User: What chemical problem does this site on an MxaD family protein from Acidimicrobiaceae bacterium pose for an 80-residue minibinder?

Target sequence: MGGCPVAPACAGDIVTEHVVKAGYSSAPPEVVWSVLGDYFQLHTWASAINHCSAMTAAPAGPDARRRVVVGSNVLLEEVVEWAPNEVMAYEILGLPKALRSVQNRWVLAAHGTGTSIELTASIEPGPRPPMKLAAKAAARLIGRTNSSLVNDLVASSEKESS

Starting binder: NKEFLKALFELNFKMFFKFKKNKGKYSKEQQKRFYALDIAVGAAKTDAQKLKAAEEIVKLLSPKFPQFLKDLEELKKLAQ

Modelled complex:
Amino acid sequence: MGGCPVAPACAGDIVTEHVVKAGYSSAPPEVVWSVLGDYFQLHTWASAINHCSAMTAAPAGPDARRRVVVGSNVLLEEVVEWAPNEVMAYEILGLPKALRSVQNRWVLAAHGTGTSIELTASIEPGPRPPMKLAAKAAARLIGRTNSSLVNDLVASSEKESS
Amino acid sequence: NKEFLKALFELNFKMFFKFKKNKGKYSKEQQKRFYALDIAVGAAKTDAQKLKAAEEIVKLLSPKFPQFLKDLEELKKLAQ
Repeated sequence: MGGCPVAPACAGDIVTEHVVKAGYSSAPPEVVWSVLGDYFQLHTWASAINHCSAMTAAPAGPDARRRVVVGSNVLLEEVVEWAPNEVMAYEILGLPKALRSVQNRWVLAAHGTGTSIELTASIEPGPRPPMKLAAKAAARLIGRTNSSLVNDLVASSEKESS
Repeated sequence: NKEFLKALFELNFKMFFKFKKNKGKYSKEQQKRFYALDIAVGAAKTDAQKLKAAEEIVKLLSPKFPQFLKDLEELKKLAQ
């Protein structure tokens, strides 16, 4: 059984937190993507988002970057994976230093006449023990926000298809 | 105009960061104006409209942070 490396002297000991939120839209994937993939319009459909603006002139796709405000947090979200109607992933920058990296990854899959939606947050803590505890607390907050995002995407995409 | 757009978004990033660090020095109305202008920079359809939005941000910030006046002049040169 292969899998993870066993290397006691490397950063392989860092435990990445994963938070998965799922939903189902009666809309087909192309319609769900018409909402999700409109990268600079997040604030128009996502109730948890106070502000969203473009940081790049390029249209949505690789290296597109948006500025997002959630509560008191100002975040930069830079696309790292872009597969229309299927996958959108971005790194989230501007979070507290206790979080080395955070990535959100959306996966859409046709299911019946609608779409199965999955949003996975991957949260890599900083190397120190207090940072690991902060990452677990952050995972809970990120999970609540991401649950709201999934629910809002479902509602918005079903509205578009009606 | 790629050179203009690159400079525009670099300036806009600097201004956003400066505003965020100093948010409490601005009224709620000024804060709302700032965020609306930040959206307008990205959403404007022409370089001229983007420049106009950036100019309004500089007007809002420059009384406290006059360094952005020089950045704006350099940006205007790229728009010509």

Advisor: The binder has to cover greasy and polar groups lying close together. The target's strands carry Val74 and Leu76 along with His51, Ser53 and the positively charged Arg67, and a loop adds Met55, Thr56 and Ala57. Burying hydrocarbon is generally favorable, but polar groups that lose their water need new partners. The starting binder approaches with Leu5, Phe9, Phe13, Phe16 and Lys20 on its first helix, and Tyr35, Asp38 and Ile39 on its second. All structures and binding effects here are computed, not measured in a laboratory.

User: Each round changes the best design so far. What does Asp38Lys do to the starting binder?

Advisor: Computed binding goes down sharply. The binder's Asp38 forms a salt bridge with the target's Arg67, hydrogen-bonds to His51 and Ser53, and rests against His51. With lysine, no reliable bound arrangement emerges, plausibly because a positive charge now faces the arginine.

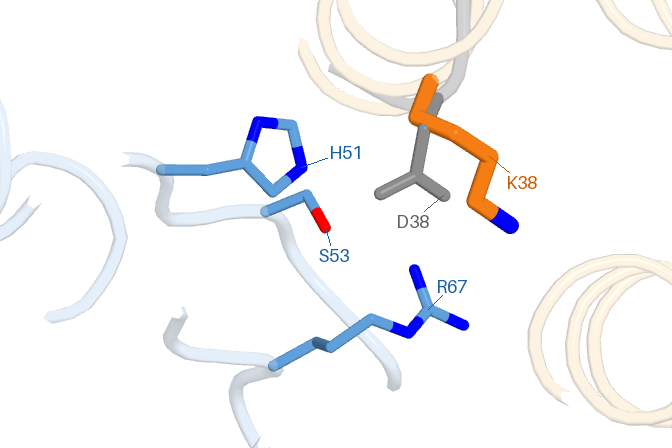
Asp38Lys laid onto the earlier pose near His51, Ser53 and Arg67, with the old side chain gray, the new one orange and target residues blue. Throughout, dashed lines are the polar contacts of just the one model drawn; some don't hold up in repeat predictions, and the text doesn't count them.

User: And Asp38Gly?

Advisor: Predicted binding is weaker, though the drop is smaller than with lysine, and the pose is again uncertain. Glycine removes the carboxylate without adding an opposing charge, which suggests that the acid's interactions have value of their own. Asp38 stays.

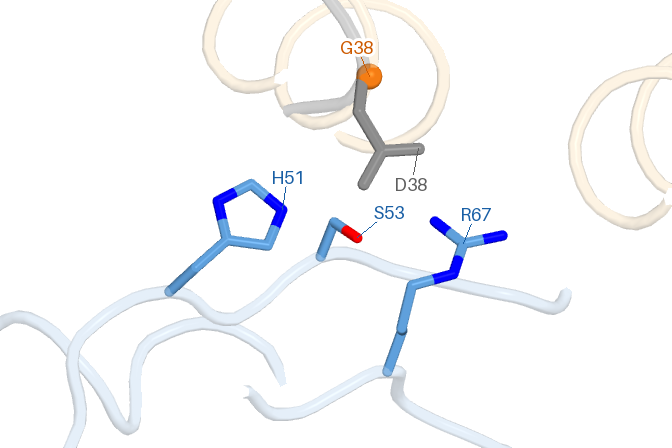
Asp38Gly overlaid on the earlier pose beside the target's His51, Ser53 and Arg67.

User: What about Phe17Met, on the first helix?

Advisor: Computed binding goes up by a large margin, and the swap is carried forward. Phe17 has no consistent contact with the target, whereas methionine grazes its Val74. The binder's Lys20 also gains a hydrogen bond to the backbone of the target's Ser72. A flexible chain may fit better than a rigid ring, but these modest changes hardly explain so large a gain.

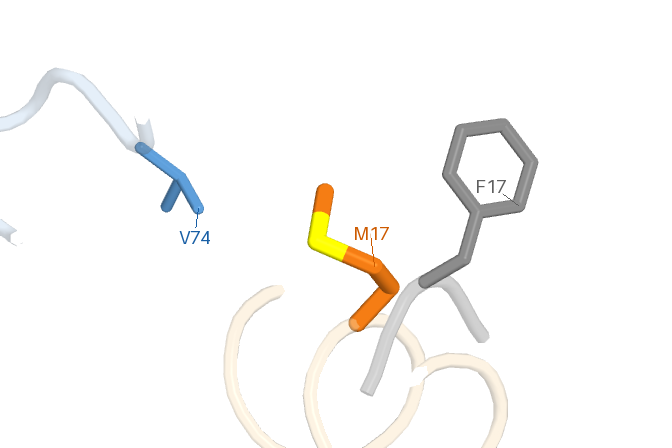
Phe17Met shown with the target's Val74.

User: How does Tyr35Ser fare?

Advisor: It is predicted to be strongly deleterious. Tyr35, on the second helix, lies against the target's His51, and with serine the binder has no dependable placement. Serine keeps a hydroxyl but is probably too small to replace the ring's broad surface.

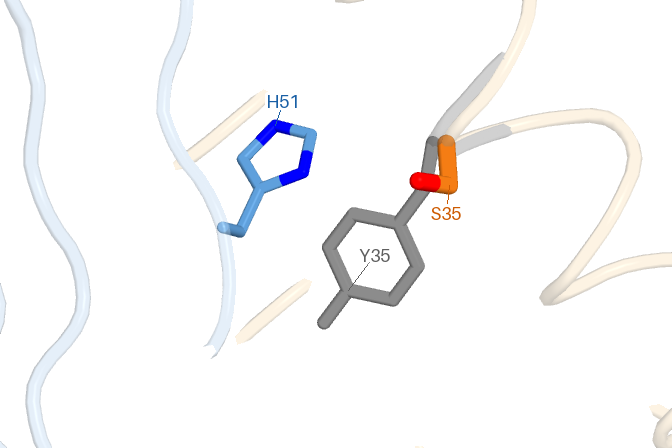
Tyr35Ser superimposed on the earlier pose next to the target's His51.

User: What happens with Phe9Tyr?

Advisor: Predicted binding is much weaker, so Phe9 stays. In the best design so far, this first-helix ring lies along the target's Ala54, Met55, Thr56 and Ala57. Tyrosine adds only a hydroxyl and touches the same residues, so the contacts leave the loss unexplained.

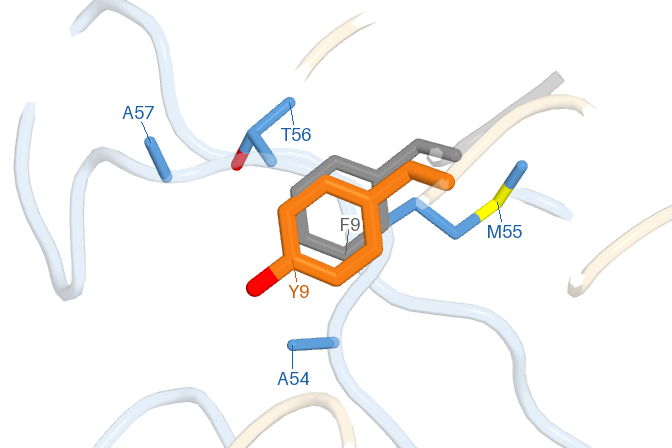
Phe9Tyr alongside the target's Ala54, Met55, Thr56 and Ala57.

User: And Lys20Asn?

Advisor: Predicted binding is stronger, and Asn20 joins Met17 in the best design so far. Lys20 leans on the target's Val74 and hydrogen-bonds to the Ser72 backbone, while the shorter, uncharged asparagine only brushes Val74. The lost contacts do not account for a gain, but they suggest that this hydrogen bond is dispensable.

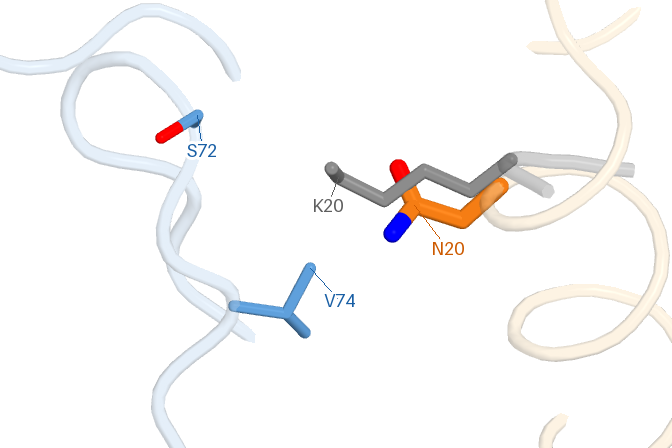
Lys20Asn near the target's Ser72 and Val74.

User: What does Phe13His do?

Advisor: Computed binding goes up, and this swap is kept too. On the first helix, Phe13 sits against the target's Met55 and Leu76. Histidine preserves both contacts and adds a hydrogen bond to Arg67. Its flat ring has a nitrogen that can accept a hydrogen bond when the ring is neutral, which probably suits this border between greasy and charged surface.

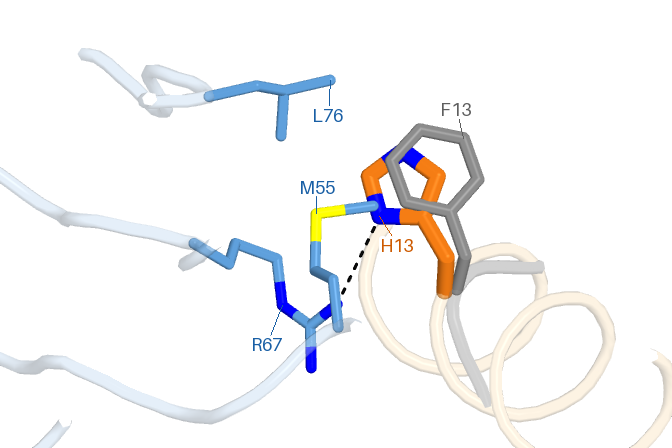
Phe13His among the target's Met55, Arg67 and Leu76.

User: What is the outcome of Ile39Pro?

Advisor: The swap is predicted to be deleterious, and Ile39 remains. Both residues touch the target's His51, so the cause may lie within the binder. Proline lacks the backbone NH that a helix uses for hydrogen bonding, and it could distort the second helix right next to Asp38.

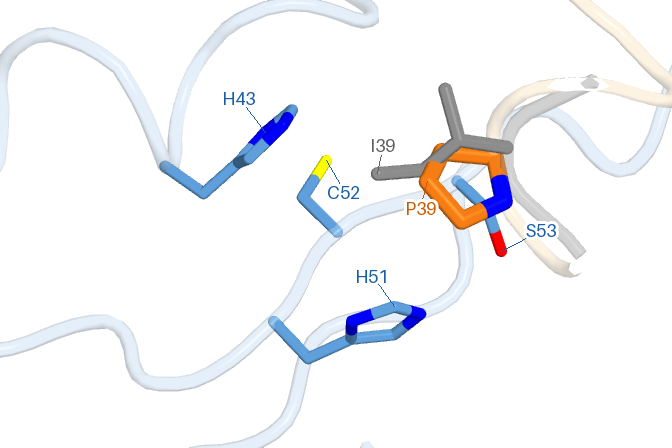
Ile39Pro with the target's His43, His51, Cys52 and Ser53.

User: What does Phe9Tyr do in the present design?

Advisor: This time it is predicted to be neutral, and Phe9 is retained. Either ring again covers the target from Ala54 to Ala57. The binder has acquired Lys20Asn+Phe13His since the earlier attempt, but neither swap can be singled out as the reason for the difference. Tyrosine's cost may depend on its surroundings, or reflect variability in the predictions.

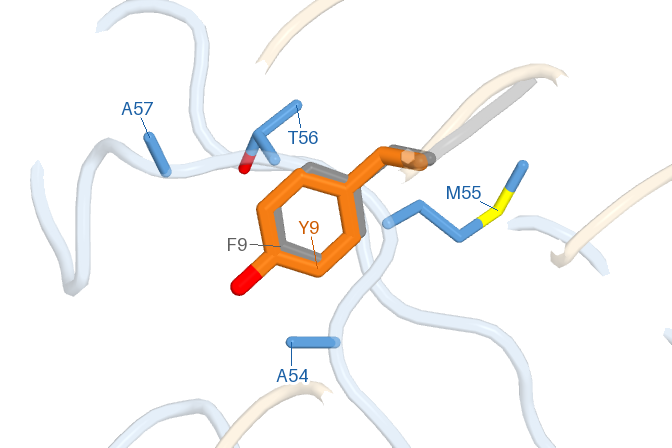
Phe9Tyr in the updated binder, beside the target's Ala54, Met55, Thr56 and Ala57.

User: How about Gly42Val, on the second helix?

Advisor: Computed binding falls steeply. Gly42 only just reaches the target's Ala54. Valine presses against it, and the binder's Asn20 gains contact with Val74, but Phe9 loses its own contact with Ala54. The branched side chain likely crowds a spot of close approach and disturbs the neighboring fit, so glycine stays.

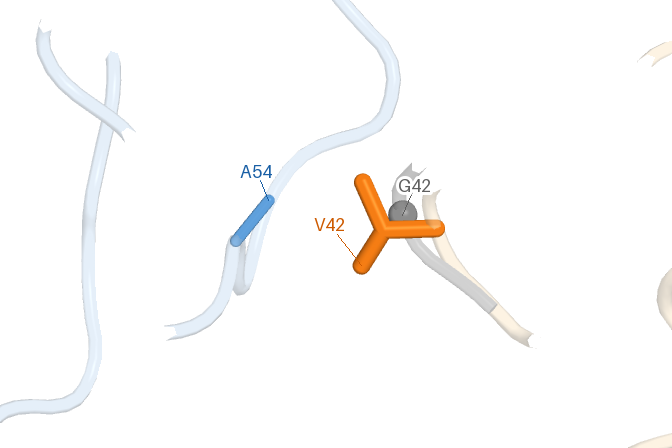
Gly42Val facing the target's Ala54.

User: And Tyr35Phe?

Advisor: Predicted binding is essentially unchanged, and Tyr35 is kept. Phenylalanine rests on the target's His51 just as tyrosine does. Taken with the serine result, this suggests that the ring does the work and the hydroxyl adds little.

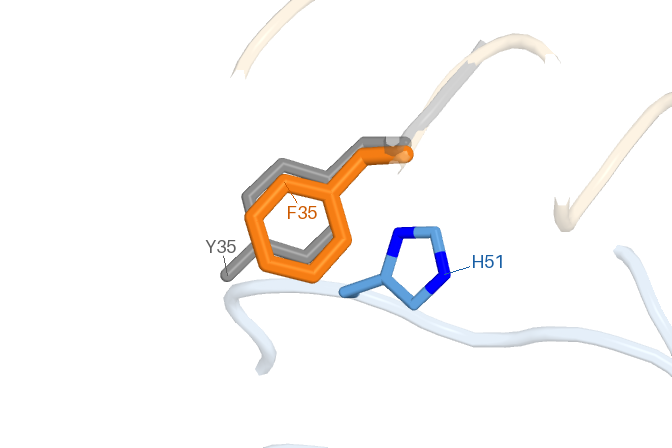
Tyr35Phe against the target's His51.

User: What comes of Phe9Met?

Advisor: Computed binding holds about level, so the swap is not adopted. Methionine reaches the same target stretch as phenylalanine, Ala54 through Ala57, although the binder's Met17 loses the contact it now makes with Val74. A long, pliable hydrophobic chain can apparently stand in for the ring here.

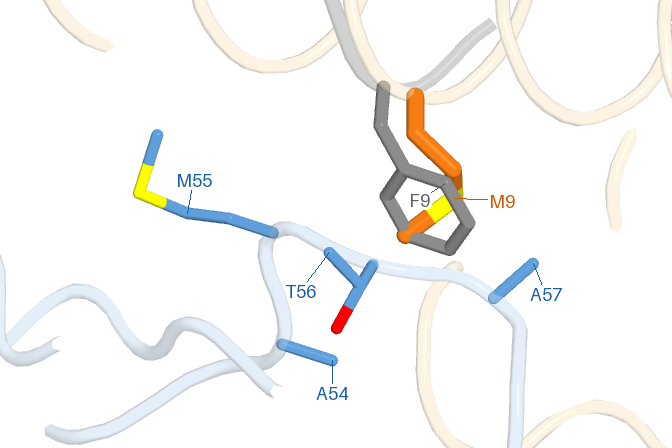
Phe9Met along the target's Ala54, Met55, Thr56 and Ala57.

User: How does Asp38Lys behave in the best design so far?

Advisor: Once more, predicted binding is far weaker. Asp38 still pairs with the target's Arg67 and hydrogen-bonds to His51 and Ser53, while the lysine variant has no trustworthy pose. The same result in two backgrounds supports the inference that this spot favors a negative charge.

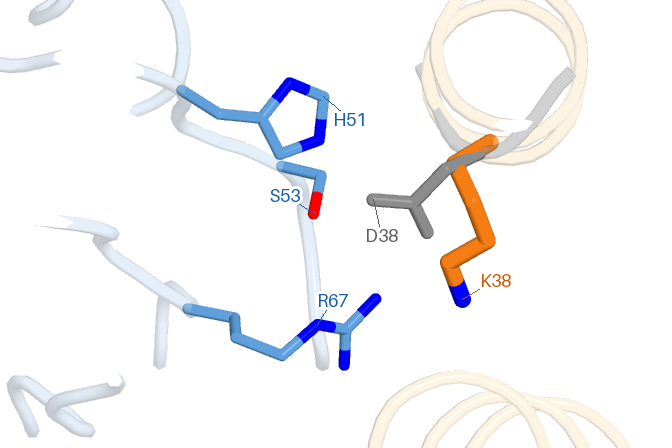
Asp38Lys laid onto the updated binder's pose, with the target's His51, Ser53 and Arg67.

User: What about Phe9Leu?

Advisor: Computed binding goes down, and Phe9 stays. Leucine keeps contact with the target's Met55 and Thr56 but misses Ala54 and Ala57. It is hydrophobic like methionine, yet shorter and branched, so reach seems to matter. Reach cannot be everything, since tyrosine spans the whole stretch with mixed results.

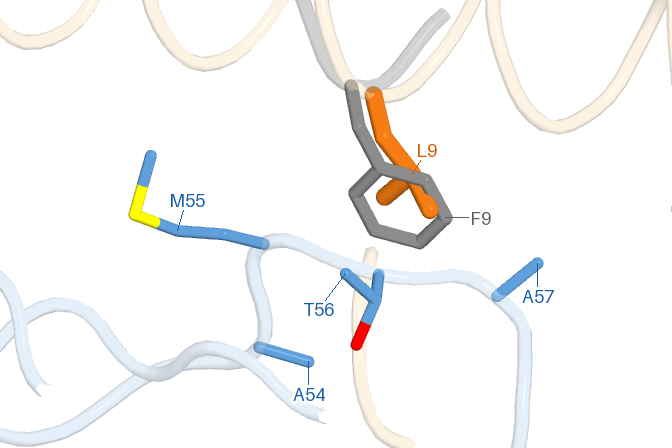
Phe9Leu beside the target's Ala54, Met55, Thr56 and Ala57.

User: What does Phe16Gln do, on the first helix?

Advisor: It is predicted to be highly deleterious. Phe16 now nestles among the target's His51, Arg67, Val69 and Val74, and glutamine touches only Arg67. Elsewhere, the binder's His13 settles against Arg67 and Asn20 against Val74, without making up the loss. A narrow polar chain probably cannot fill the ring's space.

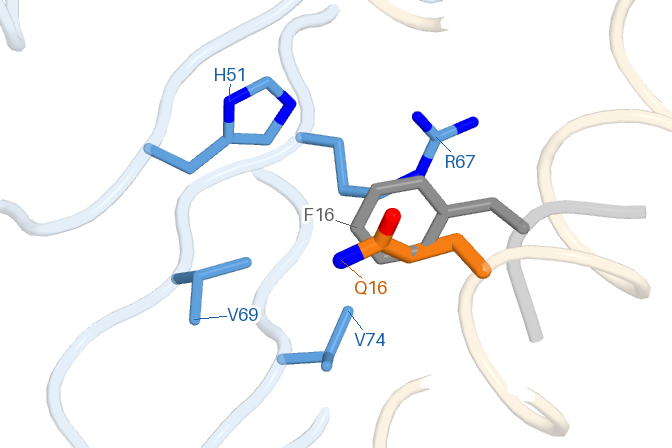
Phe16Gln among the target's His51, Arg67, Val69 and Val74.

User: And Phe16Lys?

Advisor: Predicted binding is much weaker, and no convincing complex emerges, so lysine's contacts cannot be described. The swap removes the ring from the target's His51 and two valines, and would bring a positive charge near Arg67. Both could contribute.

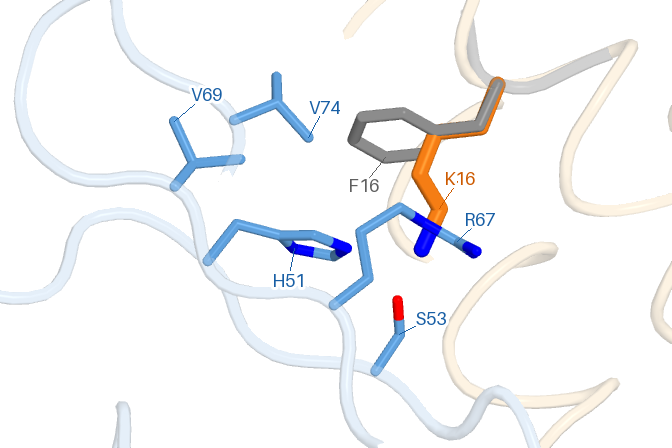
Phe16Lys overlaid on the earlier pose near the target's His51, Ser53, Arg67, Val69 and Val74.

User: How does Phe16Ile compare?

Advisor: Computed binding drops a long way here as well, leaving Phe16 in place. Isoleucine retains only the target's Arg67, even though the binder's Asn20 gains a hydrogen bond to the Ser72 backbone and contact with Val74. Greasiness alone appears insufficient: all three replacements lack the broad, flat shape that lets phenylalanine bridge this patch.

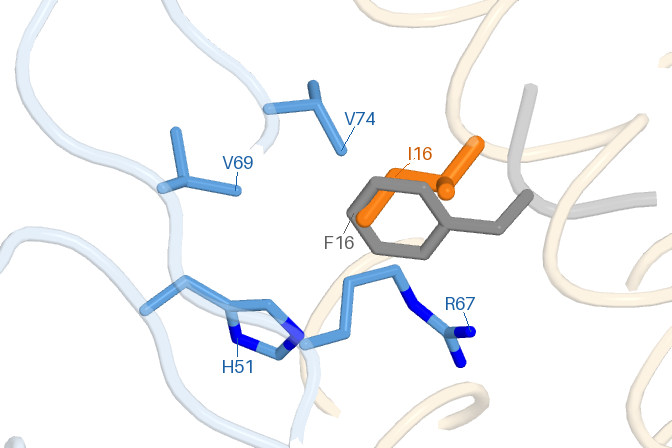
Phe16Ile with the target's His51, Arg67, Val69 and Val74.

User: What happens with Leu5Tyr?

Advisor: The swap is predicted to be neutral, and Leu5 stays. Near the start of the first helix, either side chain touches just the target's Ala57. This position appears to lie at the rim, where a larger residue has room but finds no additional partner.

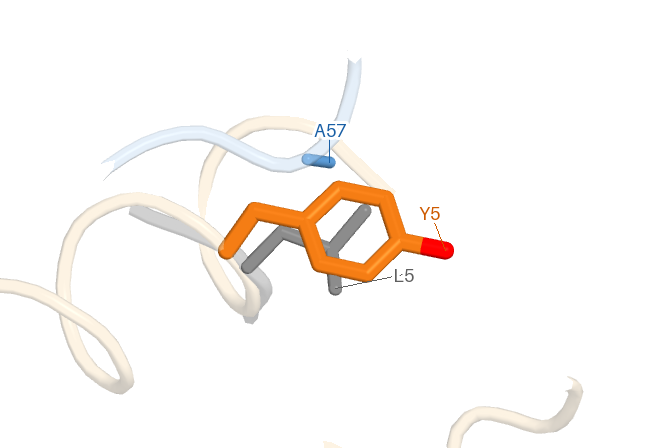
Leu5Tyr next to the target's Ala57.

User: Which design comes out best overall?

Advisor: The one carrying Phe13His+Phe17Met+Lys20Asn. Its predicted binding is far stronger than the starting binder's, and its interface is modelled with confidence.

Final binder: NKEFLKALFELNHKMFMKFNKNKGKYSKEQQKRFYALDIAVGAAKTDAQKLKAAEEIVKLLSPKFPQFLKDLEELKKLAQ

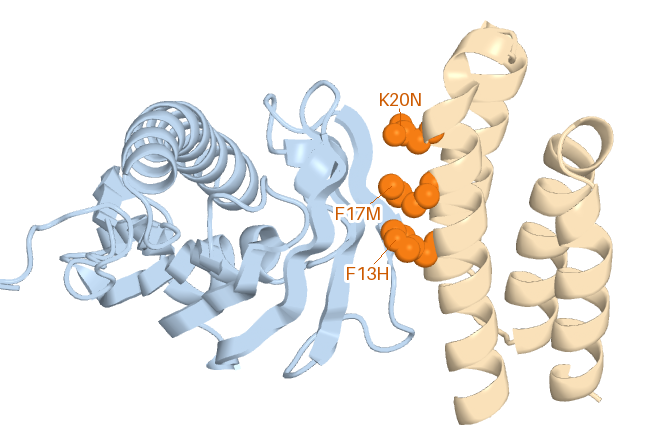
The whole final complex, with the target pale blue, the binder pale orange and the side chains that differ from the start as orange spheres.

User: So what does this target want from a binder?

Advisor: The predictions favor an acid and well-placed rings around the target's His51 and Arg67. On the binder's second helix, Asp38 supplies the salt bridge to Arg67 and hydrogen bonds to His51 and Ser53. Position 35 wants an aromatic ring against His51, either tyrosine or phenylalanine, with Ile39 beside it and glycine leaving room at 42.

On the first helix, they favor Phe16 across His51, Arg67, Val69 and Val74, and His13 touching Met55 and Leu76 while hydrogen-bonding to Arg67. Position 9 prefers a hydrophobic side chain that spans Ala54 to Ala57, as phenylalanine and methionine do. Near Val74, methionine is favored over phenylalanine at 17 and asparagine over lysine at 20, for reasons that remain unclear. Position 5 accepts leucine or tyrosine.

They disfavor losing or reversing the charge at 38, giving up the rings at 16 or 35, proline at 39, valine at 42 and leucine at 9, where tyrosine is also a risk. Extra contact alone is no guarantee of stronger predicted binding, especially when it comes at the expense of a neighbor's fit.